Design review of a minibinder against an archaeal Mrr domain protein

The target was the restriction endonuclease type IV Mrr domain-containing protein from Candidatus Aenigmatarchaeota archaeon.

Target sequence: MVNLYRRGRIGEKKVANYLKEKGFKIVRRSKGSRGPYDIYARKGENKYYIQVKTGSARATSKEIRRLRSVAKKRGGVAVVIHRDKGKHKWKYLGHW

Starting binder sequence: GLRFKLPNFDAELVLDKEDGKIVGFNLSIDEEFKASEVLKEIKKQMKEAGVSKKERKRVIKKLKSILKDLQGGENINVDD

The predicted pose of the binder on its target:
């Protein structure tokens, strides 16, 4: 059986590398699922609080609310990045 | 909310029912998108939905900044 925890962390690393290639500065990667985001990154004037989802996984309403809350509190952008079959989709949840 | 899509872009803008202000958005962007087309369509949809000029400018400014980050820092020209 493939370890789902290990698979999720591999996906996070791949997304972090993707972001570095696009010029983002990766400030922090959360360990496991402990916080409201998986990746904290910066680029330009923006702070990004990013949750990574792979394959069929989707962010729950609770996860999105927690992500928006931290982004609003810290003045950043909440982002869910979905990686599937090597493709990335960007979802944005503003803090307005 | 207000929903629309382009070949490489889906969006939903969340409006406050009491004052019509945009309180959030959910965007889905494929890796291959044209920021000017995305912003032009969002602006059009907000205008058709009756979103105030002040709110449209606020939303476009923020989205333009985010989309610029995604495209590696290229300038994005969007007419008002």
């Amino acid at each position: 059986m493939v370890n789902l925890y290990r698979r999720g962390r591999i996906g996070e690393k791949k997304v972090a590398n993707y972001l570095k290639e696009k010029g983002f500065k990766i400030v922090r990667r959360s360990k496991g699922s402990r916080g409201p985001y998986d990746i904290y990154a910066r680029k330009g004037e923006n702070k990004y609080y990013i949750q990574v989802k792979t394959g069929s996984a989707r962010a729950t309403s609770k996860e999105i609310r927690r992500l928006r809350s931290v982004a609003k509190k810290r003045g950043g952008v909440a982002v869910v990045i979905h990686r599937d079959k090597g493709k990335h989709k960007w979802k944005y949840l503003g803090h307005w | 909310g207000l929903r629309f899509k382009l070949p490489n872009f889906d969006a939903e803008l969340v409006l406050d029912k009491e004052d019509g202000k945009i309180v959030g958005f959910n965007l889905s962007i494929d890796e291959e998108f044209k920021a000017s087309e995305v912003l032009k369509e969002i602006k059009k949809q907000m205008k058709e939905a009756g979103v105030s000029k002040k709110e449209r400018k606020r939303v476009i400014k923020k989205l333009k900044s985010i989309l610029k980050d995604l495209q590696g820092g290229e300038n994005i020209n969007v007419d008002d």

Nothing here was measured experimentally; all structures and binding effects are computational predictions.

The first variant, Phe25→Leu/Ser28→Val, had a likely neutral binding outlook. On the binder's third strand, Phe25 had rested against target Tyr92, Gly94 and Trp96. Leucine still reached both aromatic rings and made a backbone hydrogen bond with Gly94, while Val28 met target Lys91, which serine had only grazed. A smaller hydrophobic side chain seemed adequate at 25 in this pairing. The starting design remained the parent sequence.

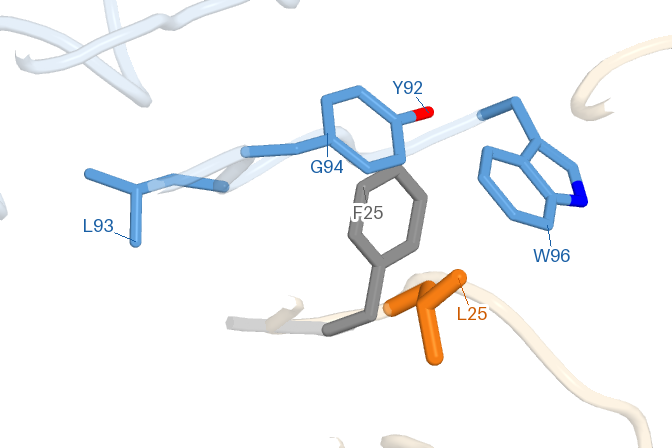
Phe25→Leu beside target Tyr92, Leu93, Gly94 and Trp96, with the old side chain in gray, the new one in orange and target residues in blue. Here and below, any dashes link polar atoms that lie close in one sampled model; the text goes by what most predictions agree on, which may be fewer bonds.

Following Asp16→Glu, the binder was predicted to bind more strongly. Asp16, on its second strand, had made no lasting contact, whereas glutamate formed a salt bridge with Arg68 in a target helix. The extra methylene probably brought the same negative charge within reach of the arginine. Glu16 entered the parent sequence.

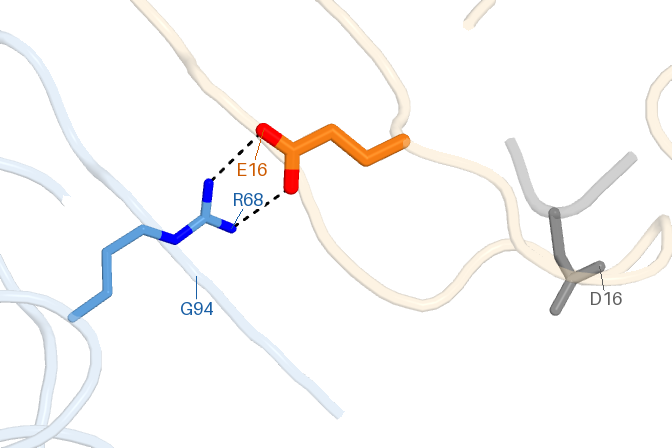
Asp16→Glu with target Arg68 and Gly94, the old binder overlaid on the new pose.

The computed affinity of Ile66→Val/Leu70→Val came out behind that of the parent sequence. Both positions lie in the binder's second helix. Val66 kept isoleucine's contacts with target Val77 and Tyr92, and Val70 stayed against target Trp90 and Tyr92 but no longer reached Lys22. Binder Glu31 also lost a hydrogen bond to the backbone of target His88. The shorter side chains may have filled this hydrophobic patch less well, and neither was kept.

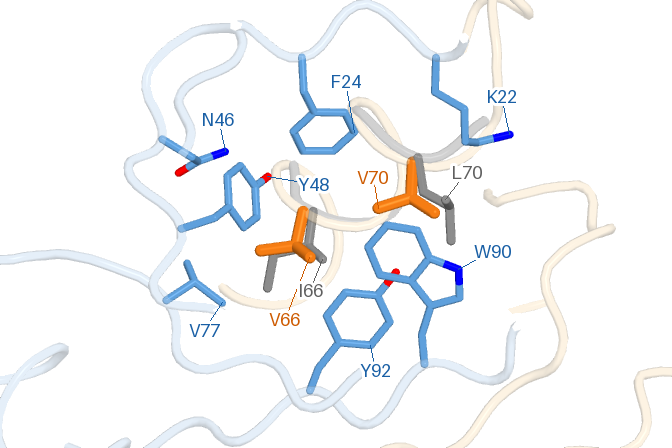
Ile66→Val/Leu70→Val with target Lys22, Tyr48, Val77, Trp90 and Tyr92.

For Ile29→Leu, the predicted effect on target engagement was negligible. This third-strand residue kept its backbone hydrogen bond with target Trp90, and leucine added a contact with target Tyr92. Either hydrophobic isomer apparently supported the pairing between binder and target strands. The parent sequence retained isoleucine.

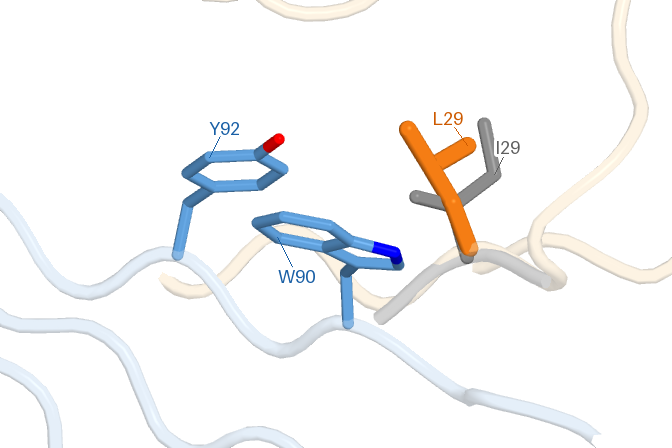
Ile29→Leu beside target Trp90 and Tyr92.

After Arg58→Tyr, the binder was expected to match the parent sequence in affinity. Tyrosine lay against target Trp96 from the second helix, as arginine had. New contacts elsewhere, including backbone hydrogen bonds from binder Asp10 to target Lys89 and binder Ile22 to Trp96, brought no net benefit. The positive charge at 58 seemed dispensable, but the replacement was not adopted.

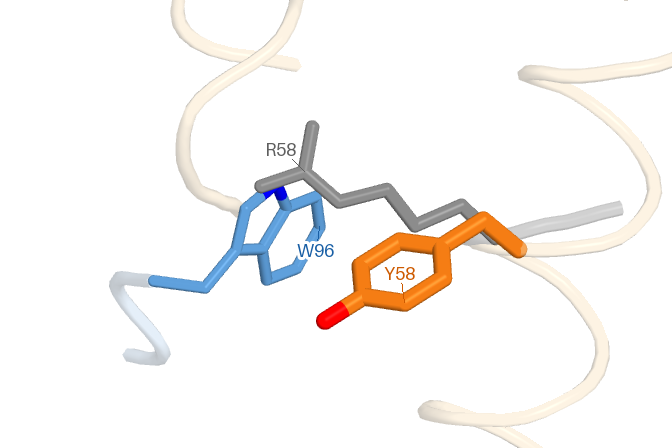
Arg58→Tyr beside target Trp96.

The binding outlook for Glu16→Asp/Arg58→Leu was likely negative. Shortening binder residue 16 removed the salt bridge with target Arg68, and Leu58 made no sustained contact with target Trp96. Binder Asn26 picked up a hydrogen bond to Arg68, evidently without compensating. Because glutamate had helped on its own, its removal plausibly explained the decline, although Leu58 may have contributed. Both replacements were dropped.

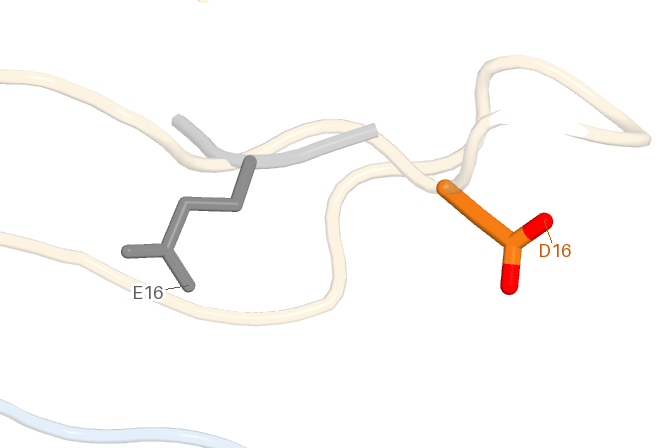
Glu16→Asp with the old binder overlaid on the new pose and no target residue near enough to be drawn.

With Leu27→Phe/Arg58→Lys, the binder was modelled to bind about as strongly as before. Phe27, in the third strand, preserved both the backbone hydrogen bond and the side-chain contact with target Tyr92, and Lys58 took arginine's place against target Trp96. Binder Ile66 lost touch with target Val77. The larger ring was accommodated without apparent advantage, and the parent sequence stood.

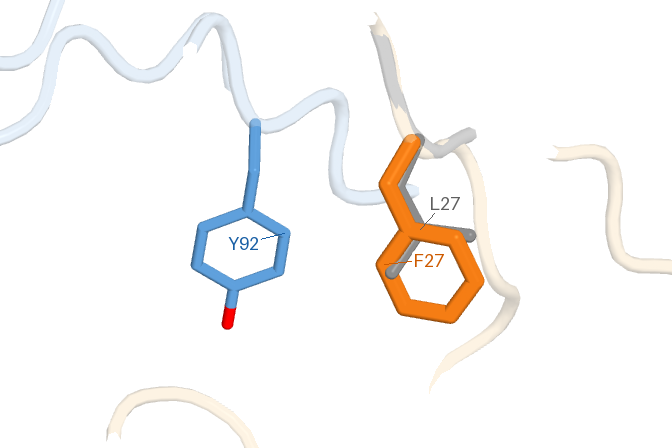
Leu27→Phe beside target Tyr92.

Phe25→Asp/Lys62→Gly fell far behind the parent sequence in predicted affinity. Asp25 gave up phenylalanine's contacts with target Tyr92, Gly94 and Trp96. It formed a salt bridge with target Arg68, while binder Glu16 lost its own. In the second helix, Gly62 hardly reached Trp96, which lysine had covered, and binder Ile22 also left that ring. The variant probably traded hydrophobic burial for a salt bridge the binder already had, and glycine may have loosened the helix. It was set aside.

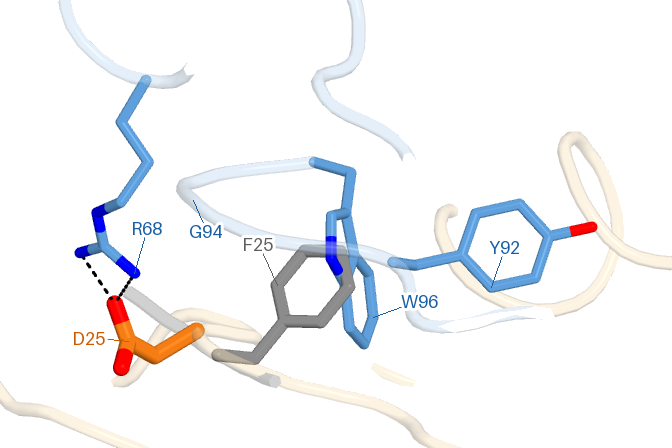
Phe25→Asp with target Arg68, Tyr92, Gly94 and Trp96.

Arg58→Ile left computed target engagement comparable to that of the parent sequence. Isoleucine maintained the contact with target Trp96, and binder Glu31 gained one with target Tyr18. With tyrosine, lysine and isoleucine all tolerated, position 58 appeared to demand no particular chemistry. Arginine stayed.

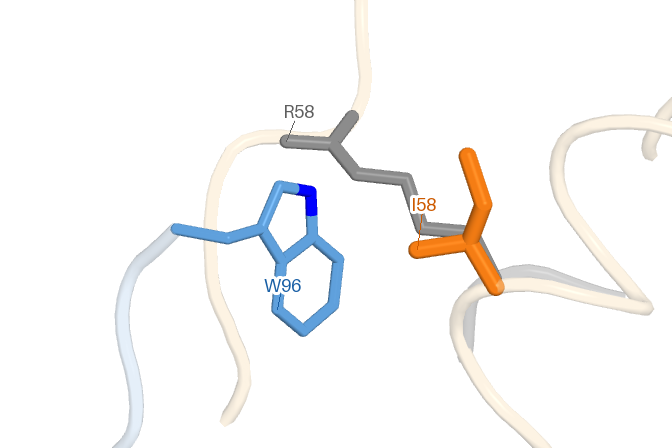
Arg58→Ile beside target Trp96.

After Ile66→Leu/Asp69→Thr, the binder showed a large predicted loss in affinity. Leu66 still touched target Val77 and Tyr92. Asp69, in the same helix, had hydrogen bonded with target Asn46 and Tyr48 and made a backbone hydrogen bond with Lys43; of these bonds, threonine kept only the one to Asn46. Binder Ser65 also lost its bond to Asn46, and binder Phe25 its contact with Tyr92. Disruption of the polar network was a likely cause, though altered packing by Leu66 could not be excluded. Neither was carried forward.

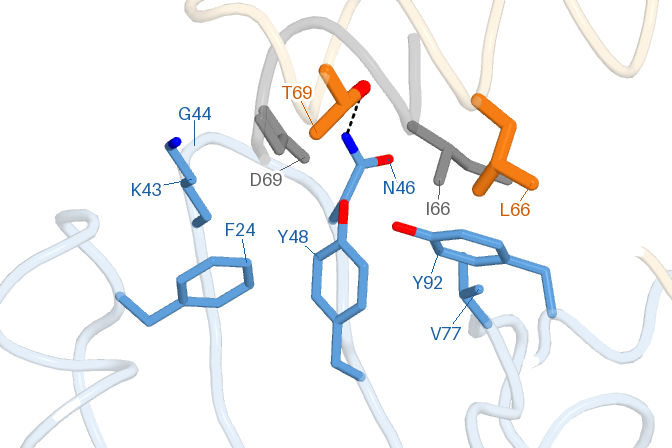
Ile66→Leu/Asp69→Thr with target Lys43, Asn46, Tyr48, Val77 and Tyr92.

Asp10→Gln had a likely neutral outlook for binding. Both residues, in a binder loop, only brushed target Lys89, so removing the charge presumably had little to disturb. The parent sequence kept aspartate.

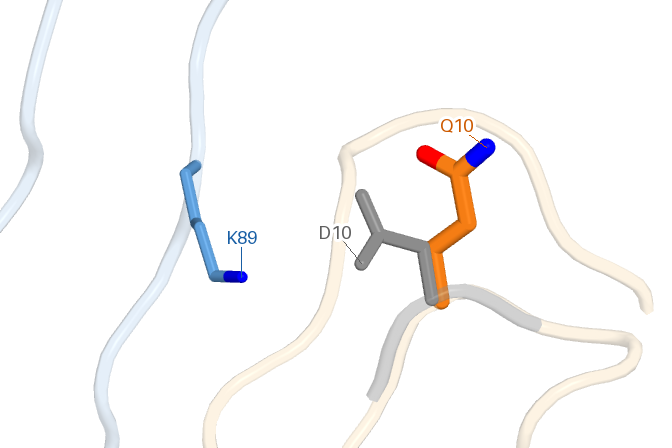
Asp10→Gln near target Lys89.

Following Leu27→Ala/Asp69→Leu, the binder was predicted to bind far more weakly. The variant could not be placed reliably on the target, so its contacts were unknown. Alanine removed most of the side chain that had met target Tyr92, and leucine could not reproduce aspartate's side-chain hydrogen bonds with target Asn46 and Tyr48. Either change could have been responsible, and both were discarded.

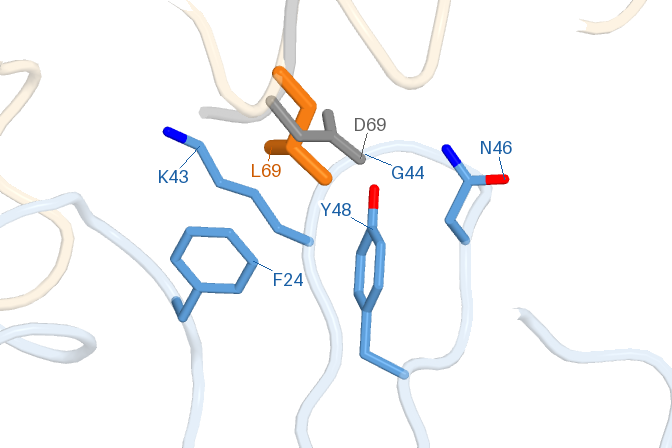
Asp69→Leu overlaid on the earlier design's pose, with target Phe24, Lys43, Gly44, Asn46 and Tyr48.

The modelled affinity of Leu70→His/Gln71→Lys came out ahead of the parent sequence. In the second helix, His70 retained leucine's contacts with target Trp90 and Tyr92, added a hydrogen bond to Tyr92 and made a backbone hydrogen bond with target Lys22. Neither residue at 71 engaged the target steadily. Histidine, which can both lie against aromatic rings and hydrogen bond, was the more plausible source of the gain, but it was not tested alone. Both replacements joined Glu16 in the parent sequence.

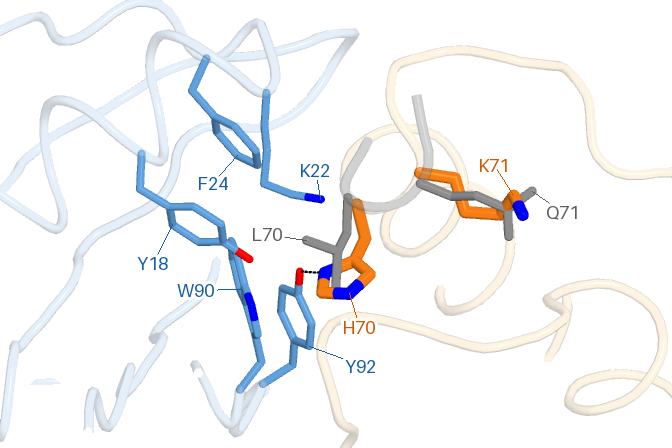
Leu70→His/Gln71→Lys with target Tyr18, Lys22, Phe24, Trp90 and Tyr92.

His70→Leu/Gly73→Leu greatly reduced predicted engagement of the target. Leu70 lost histidine's hydrogen bonds and its contact with target Trp90, lying instead against Tyr48 and Tyr92. Binder Gly73, in the loop after the helix, had scarcely met target Lys43, whereas Leu73 reached target Tyr18, Leu19 and Ile81, and the binder shifted position. Since leucine at 70 had been workable earlier, the bulk at 73 may have driven the shift, with new hydrophobic contacts coming at the expense of established ones. The parent sequence was unchanged.

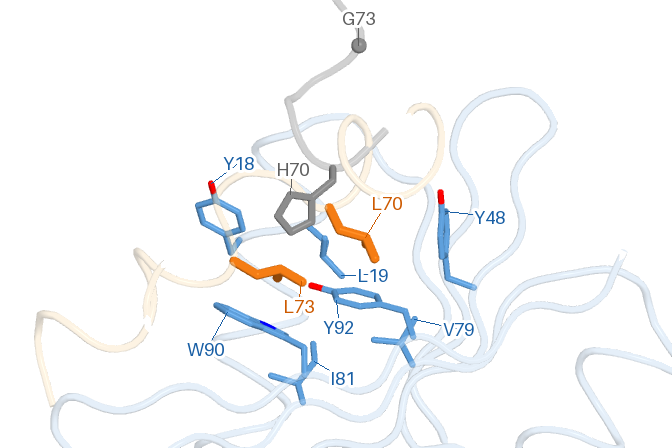
His70→Leu/Gly73→Leu with target Tyr18, Leu19, Tyr48, Ile81, Trp90 and Tyr92.

After Leu27→Phe/Ile29→Asp, a large loss in affinity was expected. Asp29 lost isoleucine's backbone hydrogen bond with target Trp90 and its contact with Tyr92. Phe27 still touched Tyr92 but lacked the backbone bond, and binder Val23 lost its backbone bond with target Trp96, so the strand pairing frayed along its length. Phe27 had been tolerated in an earlier parent sequence, which pointed toward aspartate, a poor strand former whose charge is ill suited to an aromatic surface. The variant was dropped.

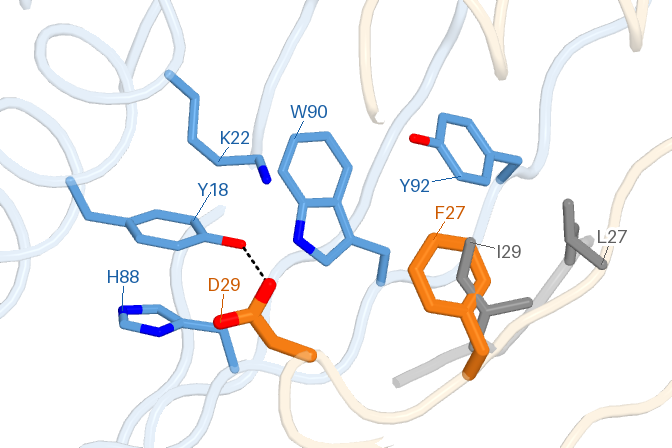
Leu27→Phe/Ile29→Asp with target Tyr18, Lys22, His88, Trp90 and Tyr92, the old binder overlaid on the new pose.

For Ser28→Glu/Glu31→Asp, the binding outlook was likely positive. Ser28 had only skimmed target Trp90 and Lys91, whereas glutamate lay along Lys91 and formed a salt bridge with it. In the following loop, Asp31 kept the hydrogen bond to target Tyr18 and exchanged one with His88 for a salt bridge with Lys22. Binder Asp30 lost its salt bridge with target Lys89. The new pairings with lysines probably outweighed the losses, though their separate contributions were unresolved. Both replacements entered the parent sequence.

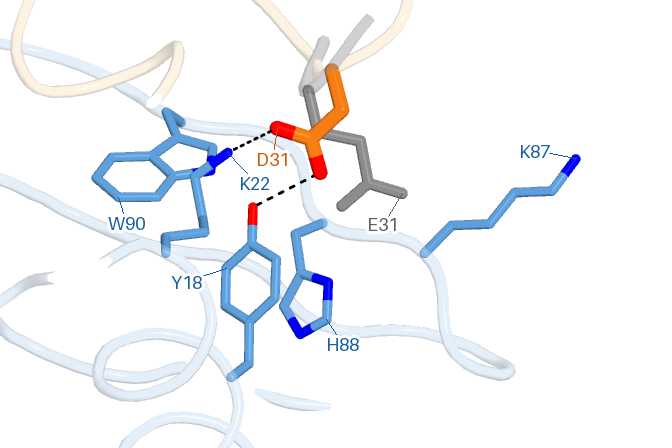
Glu31→Asp with target Tyr18, Lys22, Lys87, His88 and Trp90.

With Phe25→Tyr/Asp31→Asn, the binder was computed to bind much more weakly. Tyr25 preserved the contacts with target Tyr92, Gly94 and Trp96 and added Leu93, but lost a backbone hydrogen bond with target Arg68. Asn31 still bonded to target Tyr18 but, being uncharged, lost the salt bridge with Lys22. That loss and an awkwardly placed tyrosine hydroxyl were both possible causes, although the modest contact changes did not fully explain so large a decline. Neither replacement was kept.

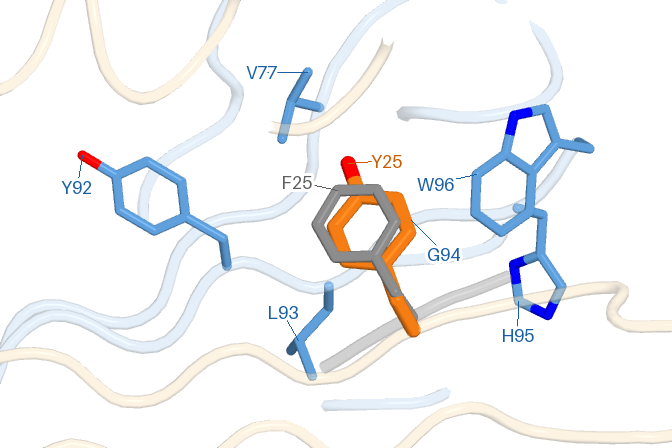
Phe25→Tyr with target Val77, Tyr92, Leu93, Gly94, His95 and Trp96.

The best design overall carried Asp16→Glu/Ser28→Glu/Glu31→Asp/Leu70→His/Gln71→Lys. It had a confidently modelled interface and was predicted to bind far better than the starting design.

Final binder sequence: GLRFKLPNFDAELVLEKEDGKIVGFNLEIDDEFKASEVLKEIKKQMKEAGVSKKERKRVIKKLKSILKDHKGGENINVDD

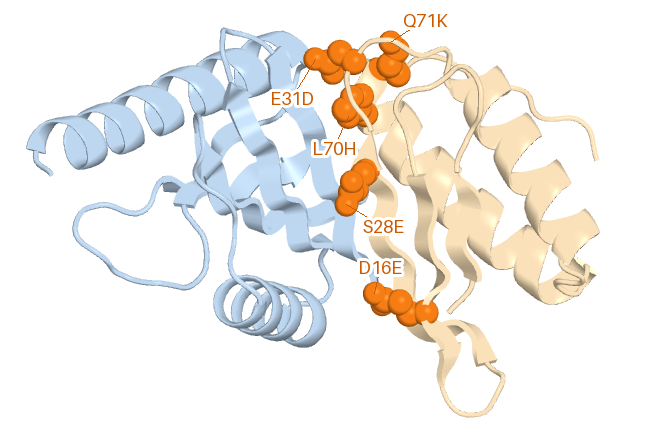
The whole final complex, with the target in pale blue, the binder in pale orange and side chains that differ from the start as orange spheres.

For this target, the predictions favored a binder strand paired with target Trp90, Tyr92, Gly94 and Trp96 through the backbones of binder residues 29, 27, 25 and 23. Hydrophobic side chains suited that strand: phenylalanine or leucine at 25, leucine or phenylalanine at 27, and isoleucine or leucine at 29. The best design also covered target Trp96 with Ile22, Val59 and Lys62, while neighboring position 58 accepted varied side chains. Along the helix, the models favored Ile66 against target Val77 and Tyr92, Asp69 with Ser65 in the polar network around target Asn46 and Tyr48, and His70 against target Trp90 and Tyr92.

Around this core, the predictions favored acidic side chains of the right reach: Glu16 for target Arg68, the only gain isolated by a single replacement, and the Glu28 and Asp31 pair for target Lys91 and Lys22. They disfavored variants that put aspartate at 25 or 29, cut back the side chains at 27, 62, 66 or 70, removed the carboxylate at 69, added bulk at 73, or combined Tyr25 with an uncharged residue at 31. Each of those warnings came from paired replacements, so the blame on any single position remained an inference.